Reading an antibody interface on FliS, one side chain at a time

The starting design is an antibody Fv that rests its light chain loops against the helices of FliS, a flagellar secretion chaperone, here from Acidobacteriota. All structures are computed rather than measured, so every effect on binding is a prediction.

FliS sequence: MNPNYGGTAANHYLIQQINGASPERLMFMLLEGAQKFLLQAIAAVRRRDIATRARMVNRVSSIVEELAIRLNHEEGGELVGNLTRIYDWWLKELFEASQRNEAERLETIERQIAEMKTAWAELDQRQSTTQASPLSAQGLVG

Starting design: VH: QVQLVQSGAEVKKPGASVKVSCKASGYTFTSYIMHWVRQAPGQGLEWMGYINPSNGETKYNEKFKGKATMTSDTSASTAYMELSSLRSDDTAVYYCAREDLLDKSLAYWGQGTTVTVSS VL: DIVMTQSPSTLSASVGDRVTITCKASQSLVFDFAWYQQKPGKAPKLLISDADDLESGVPSRFSGSGSGTEFTLTISSLQPDDFATYFCQQVFLTPYTFGQGTKLEIK

Antibody residues are marked HC for heavy chain or LC for light chain, and numbering runs sequentially along each chain instead of following an antibody scheme.

In the first light chain loop, LC Val30 touches FliS Ile63, while LC Phe31 lies against FliS Phe37, Arg59, Ser62 and Ile63. The second loop is acidic: LC Asp50 forms a salt bridge with FliS Lys36, and LC Asp52 and LC Asp53 each pair with FliS Arg55 and Arg59. In the third, LC Phe92 covers FliS Leu26 and Leu30, and LC Leu93 meets FliS Met29. Each mutant is compared with the parent, meaning the best design up to that point.

The first change, LC Asp52Glu, lengthens an acid that pairs with FliS Arg55 and Arg59. Predicted binding is much stronger, and this mutant becomes the parent. The glutamate pairs only with Arg59, and as the antibody shifts, LC Asp53 loses FliS Arg55 and LC Asp50 loses a backbone hydrogen bond to FliS Arg59. The extra reach may allow a more comfortable fit, but the contacts alone do not explain the gain.

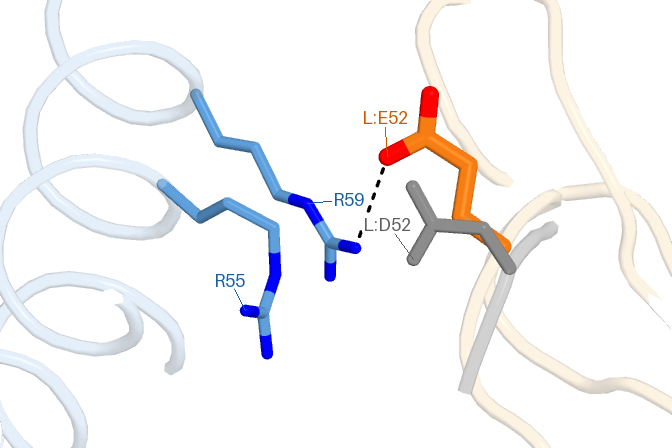
LC Asp52Glu beside FliS Arg55 and Arg59, with the old side chain in gray, the new one in orange and target residues in blue. In every panel, a dashed line is a polar contact in that particular model; a bond that most other predictions lack is treated as absent in the text.

Next door, LC Asp53Arg reverses the charge of a residue bridged to FliS Arg59. The calculation strongly disfavors it, so the aspartate stays. The mutant cannot be placed reliably on FliS, plausibly because an attraction to Arg59 has become a repulsion.

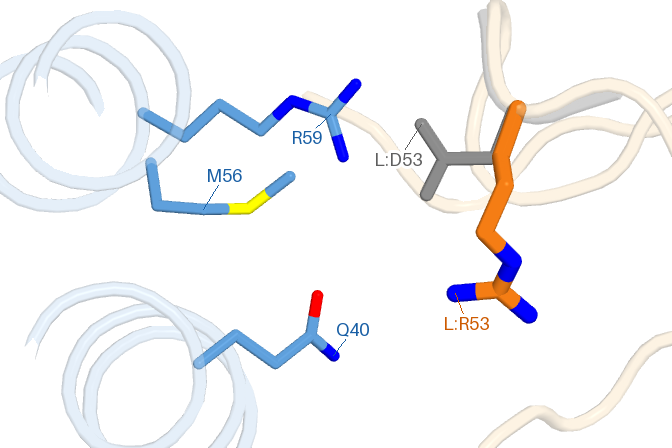
LC Asp53Arg laid onto the parent's pose, with FliS Gln40, Met56 and Arg59.

In the third heavy chain loop, HC Asp103Thr replaces an acid that only grazes FliS Lys36. This mutant is predicted to bind more tightly and takes over as the parent. Threonine makes equally little contact with the lysine, but the antibody moves and LC Val30 settles against FliS Ile63, as in the starting design. The benefit may therefore be indirect.

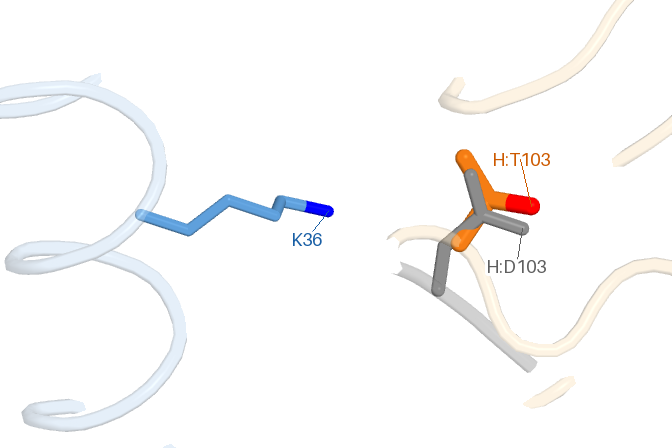
HC Asp103Thr next to FliS Lys36.

HC Ser31Asp puts a charge in the first heavy chain loop, where the serine has no lasting contact with FliS. The change is predicted to be neutral and is not kept. The aspartate finds no partner either, which probably explains the indifference.

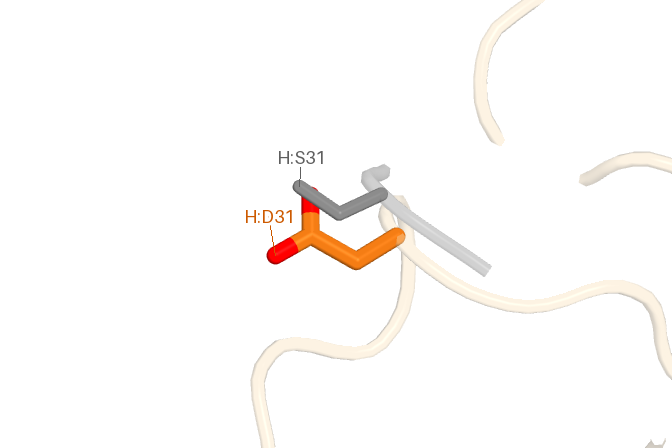
HC Ser31Asp, with no FliS residue near enough to draw.

LC Glu52Asp shortens the acid paired with FliS Arg59, restoring the starting residue. Predicted binding is much weaker, and the parent keeps glutamate. Aspartate again reaches both FliS Arg55 and Arg59 in a shifted pose, and the backbone hydrogen bond from LC Asp50 to FliS Arg59 returns. The preference for glutamate thus holds in both directions, a reminder that a richer polar network need not mean tighter predicted binding.

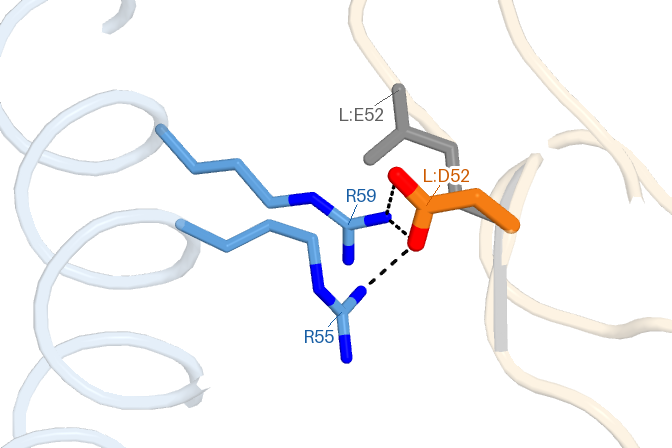
LC Glu52Asp with FliS Arg55 and Arg59, the parent laid onto the mutant's pose.

LC Phe31Lys swaps the ring lying against FliS Phe37, Arg59, Ser62 and Ile63 for a flexible, positive side chain. This is expected to hurt badly, and the ring stays. No dependable binding arrangement emerges. Lysine likely lacks the broad nonpolar face that suits this patch, and it would bring a like charge close to Arg59.

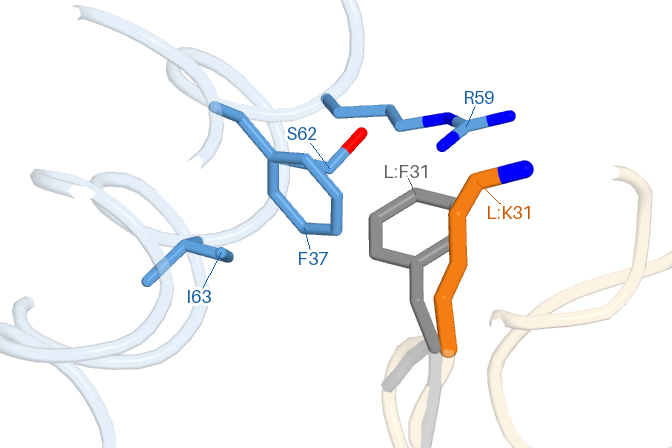
LC Phe31Lys laid onto the parent's pose, among FliS Phe37, Arg59, Ser62 and Ile63.

In the second heavy chain loop, HC Ser54Glu replaces a serine that does not consistently reach the target. Predicted binding is about the same, so the parent stands. The pose adjusts and the glutamate brushes FliS Ala10, presumably too lightly to matter.

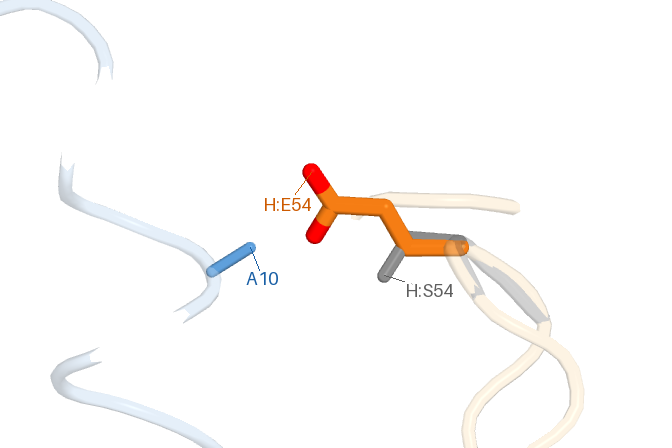
HC Ser54Glu near FliS Ala10, the parent laid onto the mutant's pose.

LC Leu93Ser puts a small polar residue in place of a leucine that now rests on FliS Leu26 and Met29. The mutant is predicted to bind more weakly and is set aside. In its altered pose, the serine hydrogen bonds to FliS Asn19, and LC Thr94 gains a backbone hydrogen bond to the same residue. These apparently fail to repay the lost hydrophobic contact, perhaps because polar groups must give up water to bond with each other.

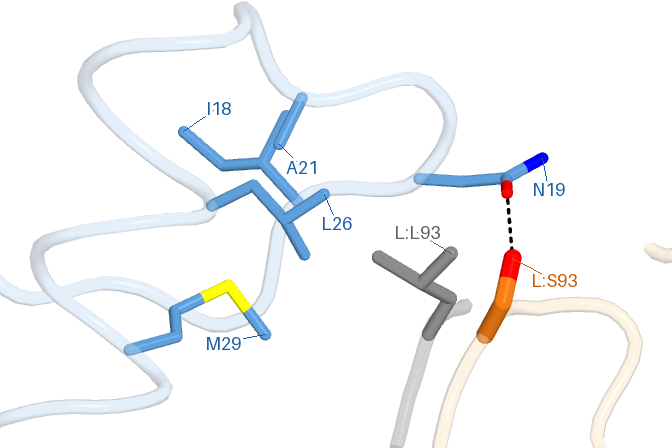
LC Leu93Ser with FliS Ile18, Asn19, Ala21, Leu26 and Met29.

LC Phe31Gln exchanges the ring on FliS Phe37, Arg59, Ser62 and Ile63 for an uncharged amide. It is predicted to be strongly deleterious and is dropped. As with lysine, the antibody's placement becomes uncertain. Since glutamine is neutral, loss of the large nonpolar ring is a better explanation for both results than charge repulsion.

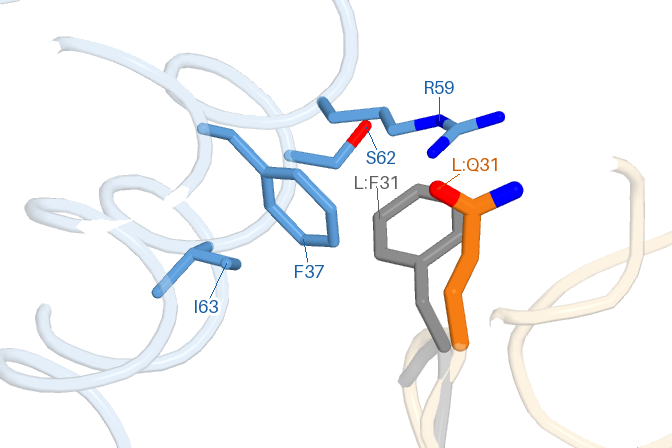
LC Phe31Gln laid onto the parent's pose, with FliS Phe37, Arg59, Ser62 and Ile63.

In the same loop, LC Leu29Val trims a residue with no regular contact of its own. The change is predicted to be beneficial and is carried into the parent. Valine does not engage FliS either, but the pose shifts and neighboring LC Ser28 gains a hydrogen bond to FliS Glu66. The shorter, beta-branched side chain may work by adjusting how the loop sits.

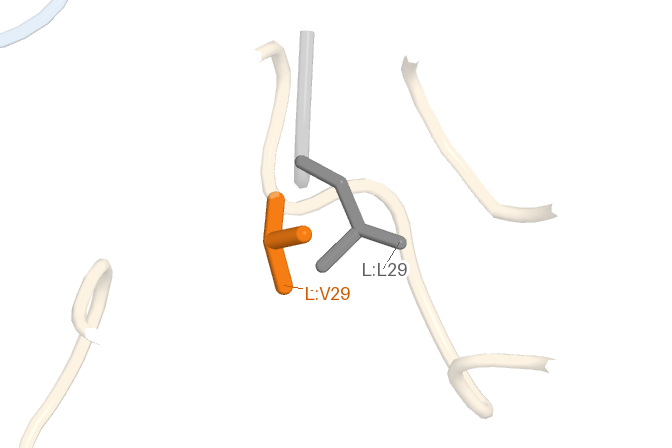
LC Leu29Val, with no FliS residue close enough to show.

LC Phe92Ser removes the ring spread across FliS Leu26, Met29 and Leu30. Predicted binding is far weaker, so phenylalanine remains. Serine only skims Met29, and the repositioned antibody loses the bond between LC Ser28 and FliS Glu66. A small hydroxyl group is probably a poor cover for such a greasy surface.

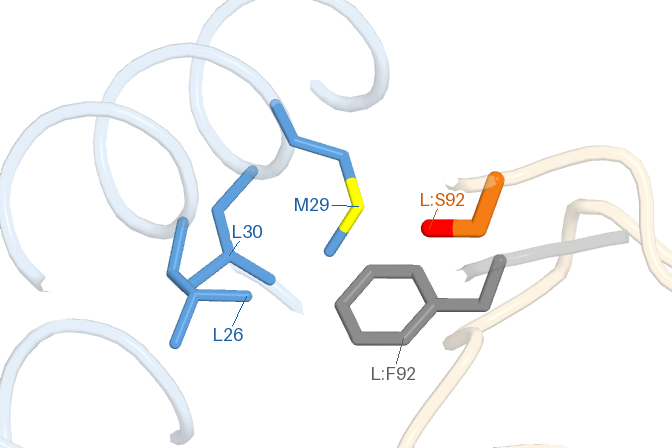
LC Phe92Ser facing FliS Leu26, Met29 and Leu30.

HC Asn52His introduces a ring into the second heavy chain loop, where asparagine has no stable partner on FliS. The calculation neither favors nor disfavors it, and it is not adopted. Histidine also stays unengaged, so its extra bulk seems to go unused.

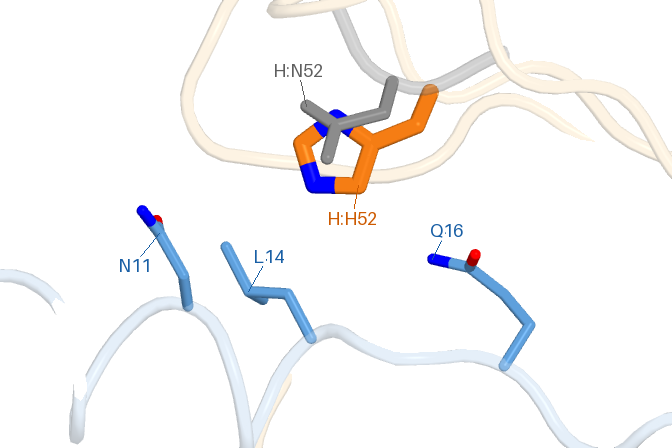
HC Asn52His with FliS Asn11, Leu14 and Gln16.

HC Asn52Thr gives that same unpartnered position a small, branched side chain. Predicted binding is essentially unchanged, and the parent keeps asparagine. Threonine makes no persistent contact, suggesting that this position contributes little with any of these residues.

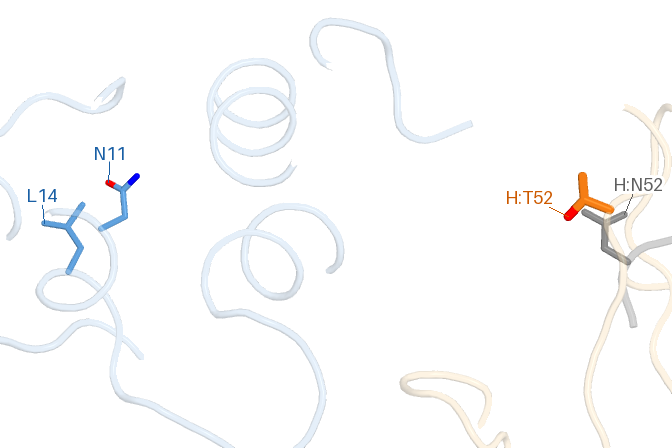
HC Asn52Thr with FliS Asn11 and Leu14.

LC Tyr96Gln replaces an aromatic residue in the third light chain loop that has no sustained contact with FliS. The change is predicted to be neutral and is left behind. Glutamine does not engage the target, although the antibody shifts and HC Lys59 gains a hydrogen bond to the backbone of FliS Gln17. A ring's value seems to depend on whether it meets the target.

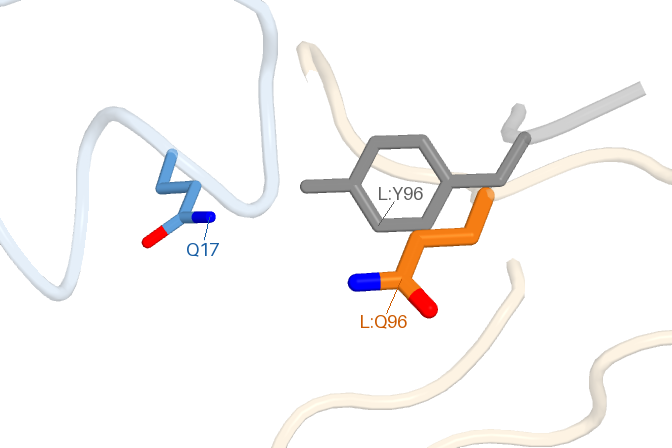
LC Tyr96Gln near FliS Gln17.

LC Phe92Pro substitutes proline for the ring covering FliS Leu26, Met29 and Leu30. This mutant is predicted to bind much more weakly and is discarded. Its position on FliS is poorly defined. Proline is nonpolar but, like serine, probably too short to span the patch, and it may also distort the loop.

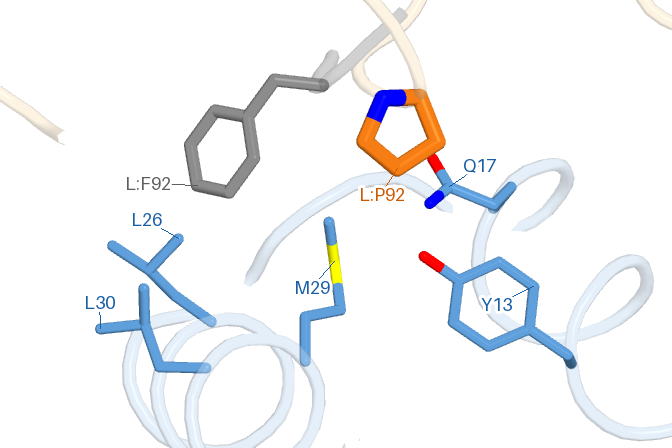
LC Phe92Pro laid onto the parent's pose, with FliS Tyr13, Gln17, Leu26, Met29 and Leu30.

HC Ser54Gly strips the side chain from a position with no firm hold on the target. It is expected neither to help nor to hurt, and serine stays. Glycine makes no lasting contact, which, together with the glutamate result, points to a tolerant site at the edge of the interface.

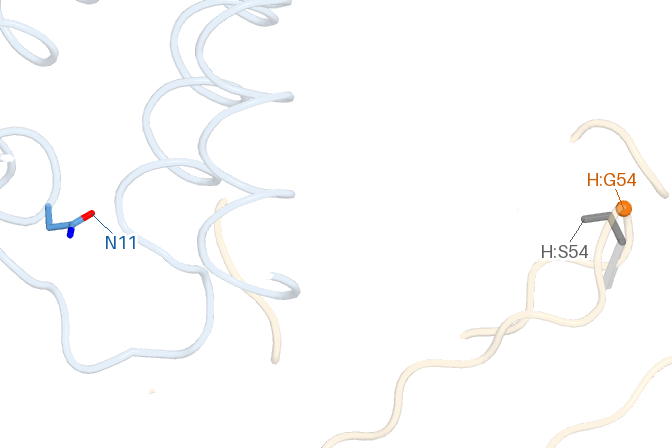
HC Ser54Gly near FliS Asn11.

LC Asp50Asn neutralizes the acid that pairs with FliS Lys36 and leans on FliS Phe37. The change is heavily disfavored by the calculation, and aspartate is retained. Asparagine still touches Phe37, but the salt bridge is gone, and in the shifted pose LC Phe31 loses FliS Ile63. Because aspartate and asparagine are so similar in shape, the missing charge is the likely cause.

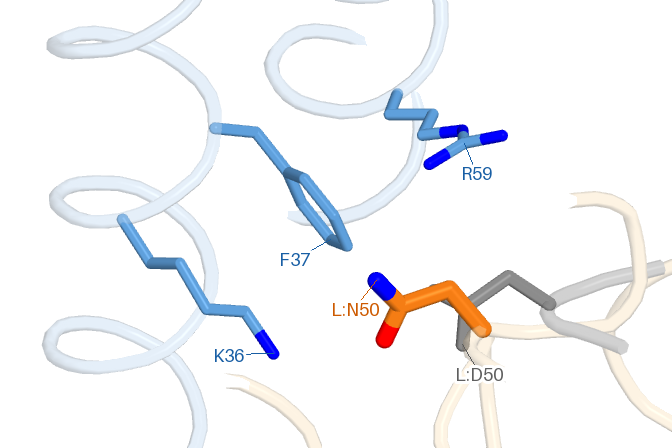
LC Asp50Asn with FliS Lys36, Phe37 and Arg59.

The best design in the series carries LC Asp52Glu + HC Asp103Thr + LC Leu29Val. It is predicted to bind much more tightly than the starting design, and its interface is modeled with confidence.

Final design: VH: QVQLVQSGAEVKKPGASVKVSCKASGYTFTSYIMHWVRQAPGQGLEWMGYINPSNGETKYNEKFKGKATMTSDTSASTAYMELSSLRSDDTAVYYCAREDLLTKSLAYWGQGTTVTVSS VL: DIVMTQSPSTLSASVGDRVTITCKASQSVVFDFAWYQQKPGKAPKLLISDAEDLESGVPSRFSGSGSGTEFTLTISSLQPDDFATYFCQQVFLTPYTFGQGTKLEIK

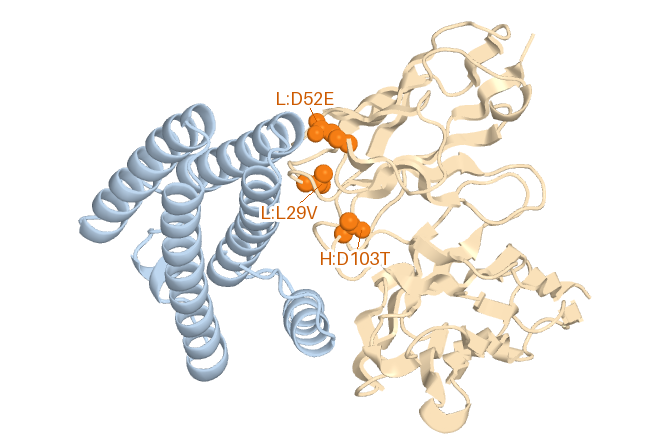
The whole final complex, with FliS in pale blue, the antibody in pale orange and the side chains that differ from the start as orange spheres.

The predictions favor a binder that covers the hydrophobic patches on these FliS helices and meets the nearby positive charges with acids. That means a large nonpolar ring at LC Phe31, against FliS Phe37, Arg59, Ser62 and Ile63, and another at LC Phe92, over FliS Leu26, Met29 and Leu30. Hydrophobic LC Leu93 is also preferred to serine, though it is not among the final model's main contacts. Among the acids, LC Asp50 pairs with FliS Lys36, while LC Glu52 and LC Asp53 share FliS Arg59, with the longer glutamate strongly preferred at LC position 52.

Around this core, LC Ser28 and LC Val30 meet FliS Glu66, HC Leu102 lies against FliS Lys36 with a backbone hydrogen bond, and HC Lys59 bonds to the backbone of FliS Ile18, though none of these is varied directly. The calculation favors LC Val29 and HC Thr103, perhaps for how they seat the antibody, and tolerates the changes tried at HC positions 31, 52 and 54 and LC position 96. It disfavors replacing either contact phenylalanine with something small or polar, neutralizing LC Asp50, reversing the charge of LC Asp53, and trading the hydrophobic side chain of LC Leu93 for hydrogen bonds.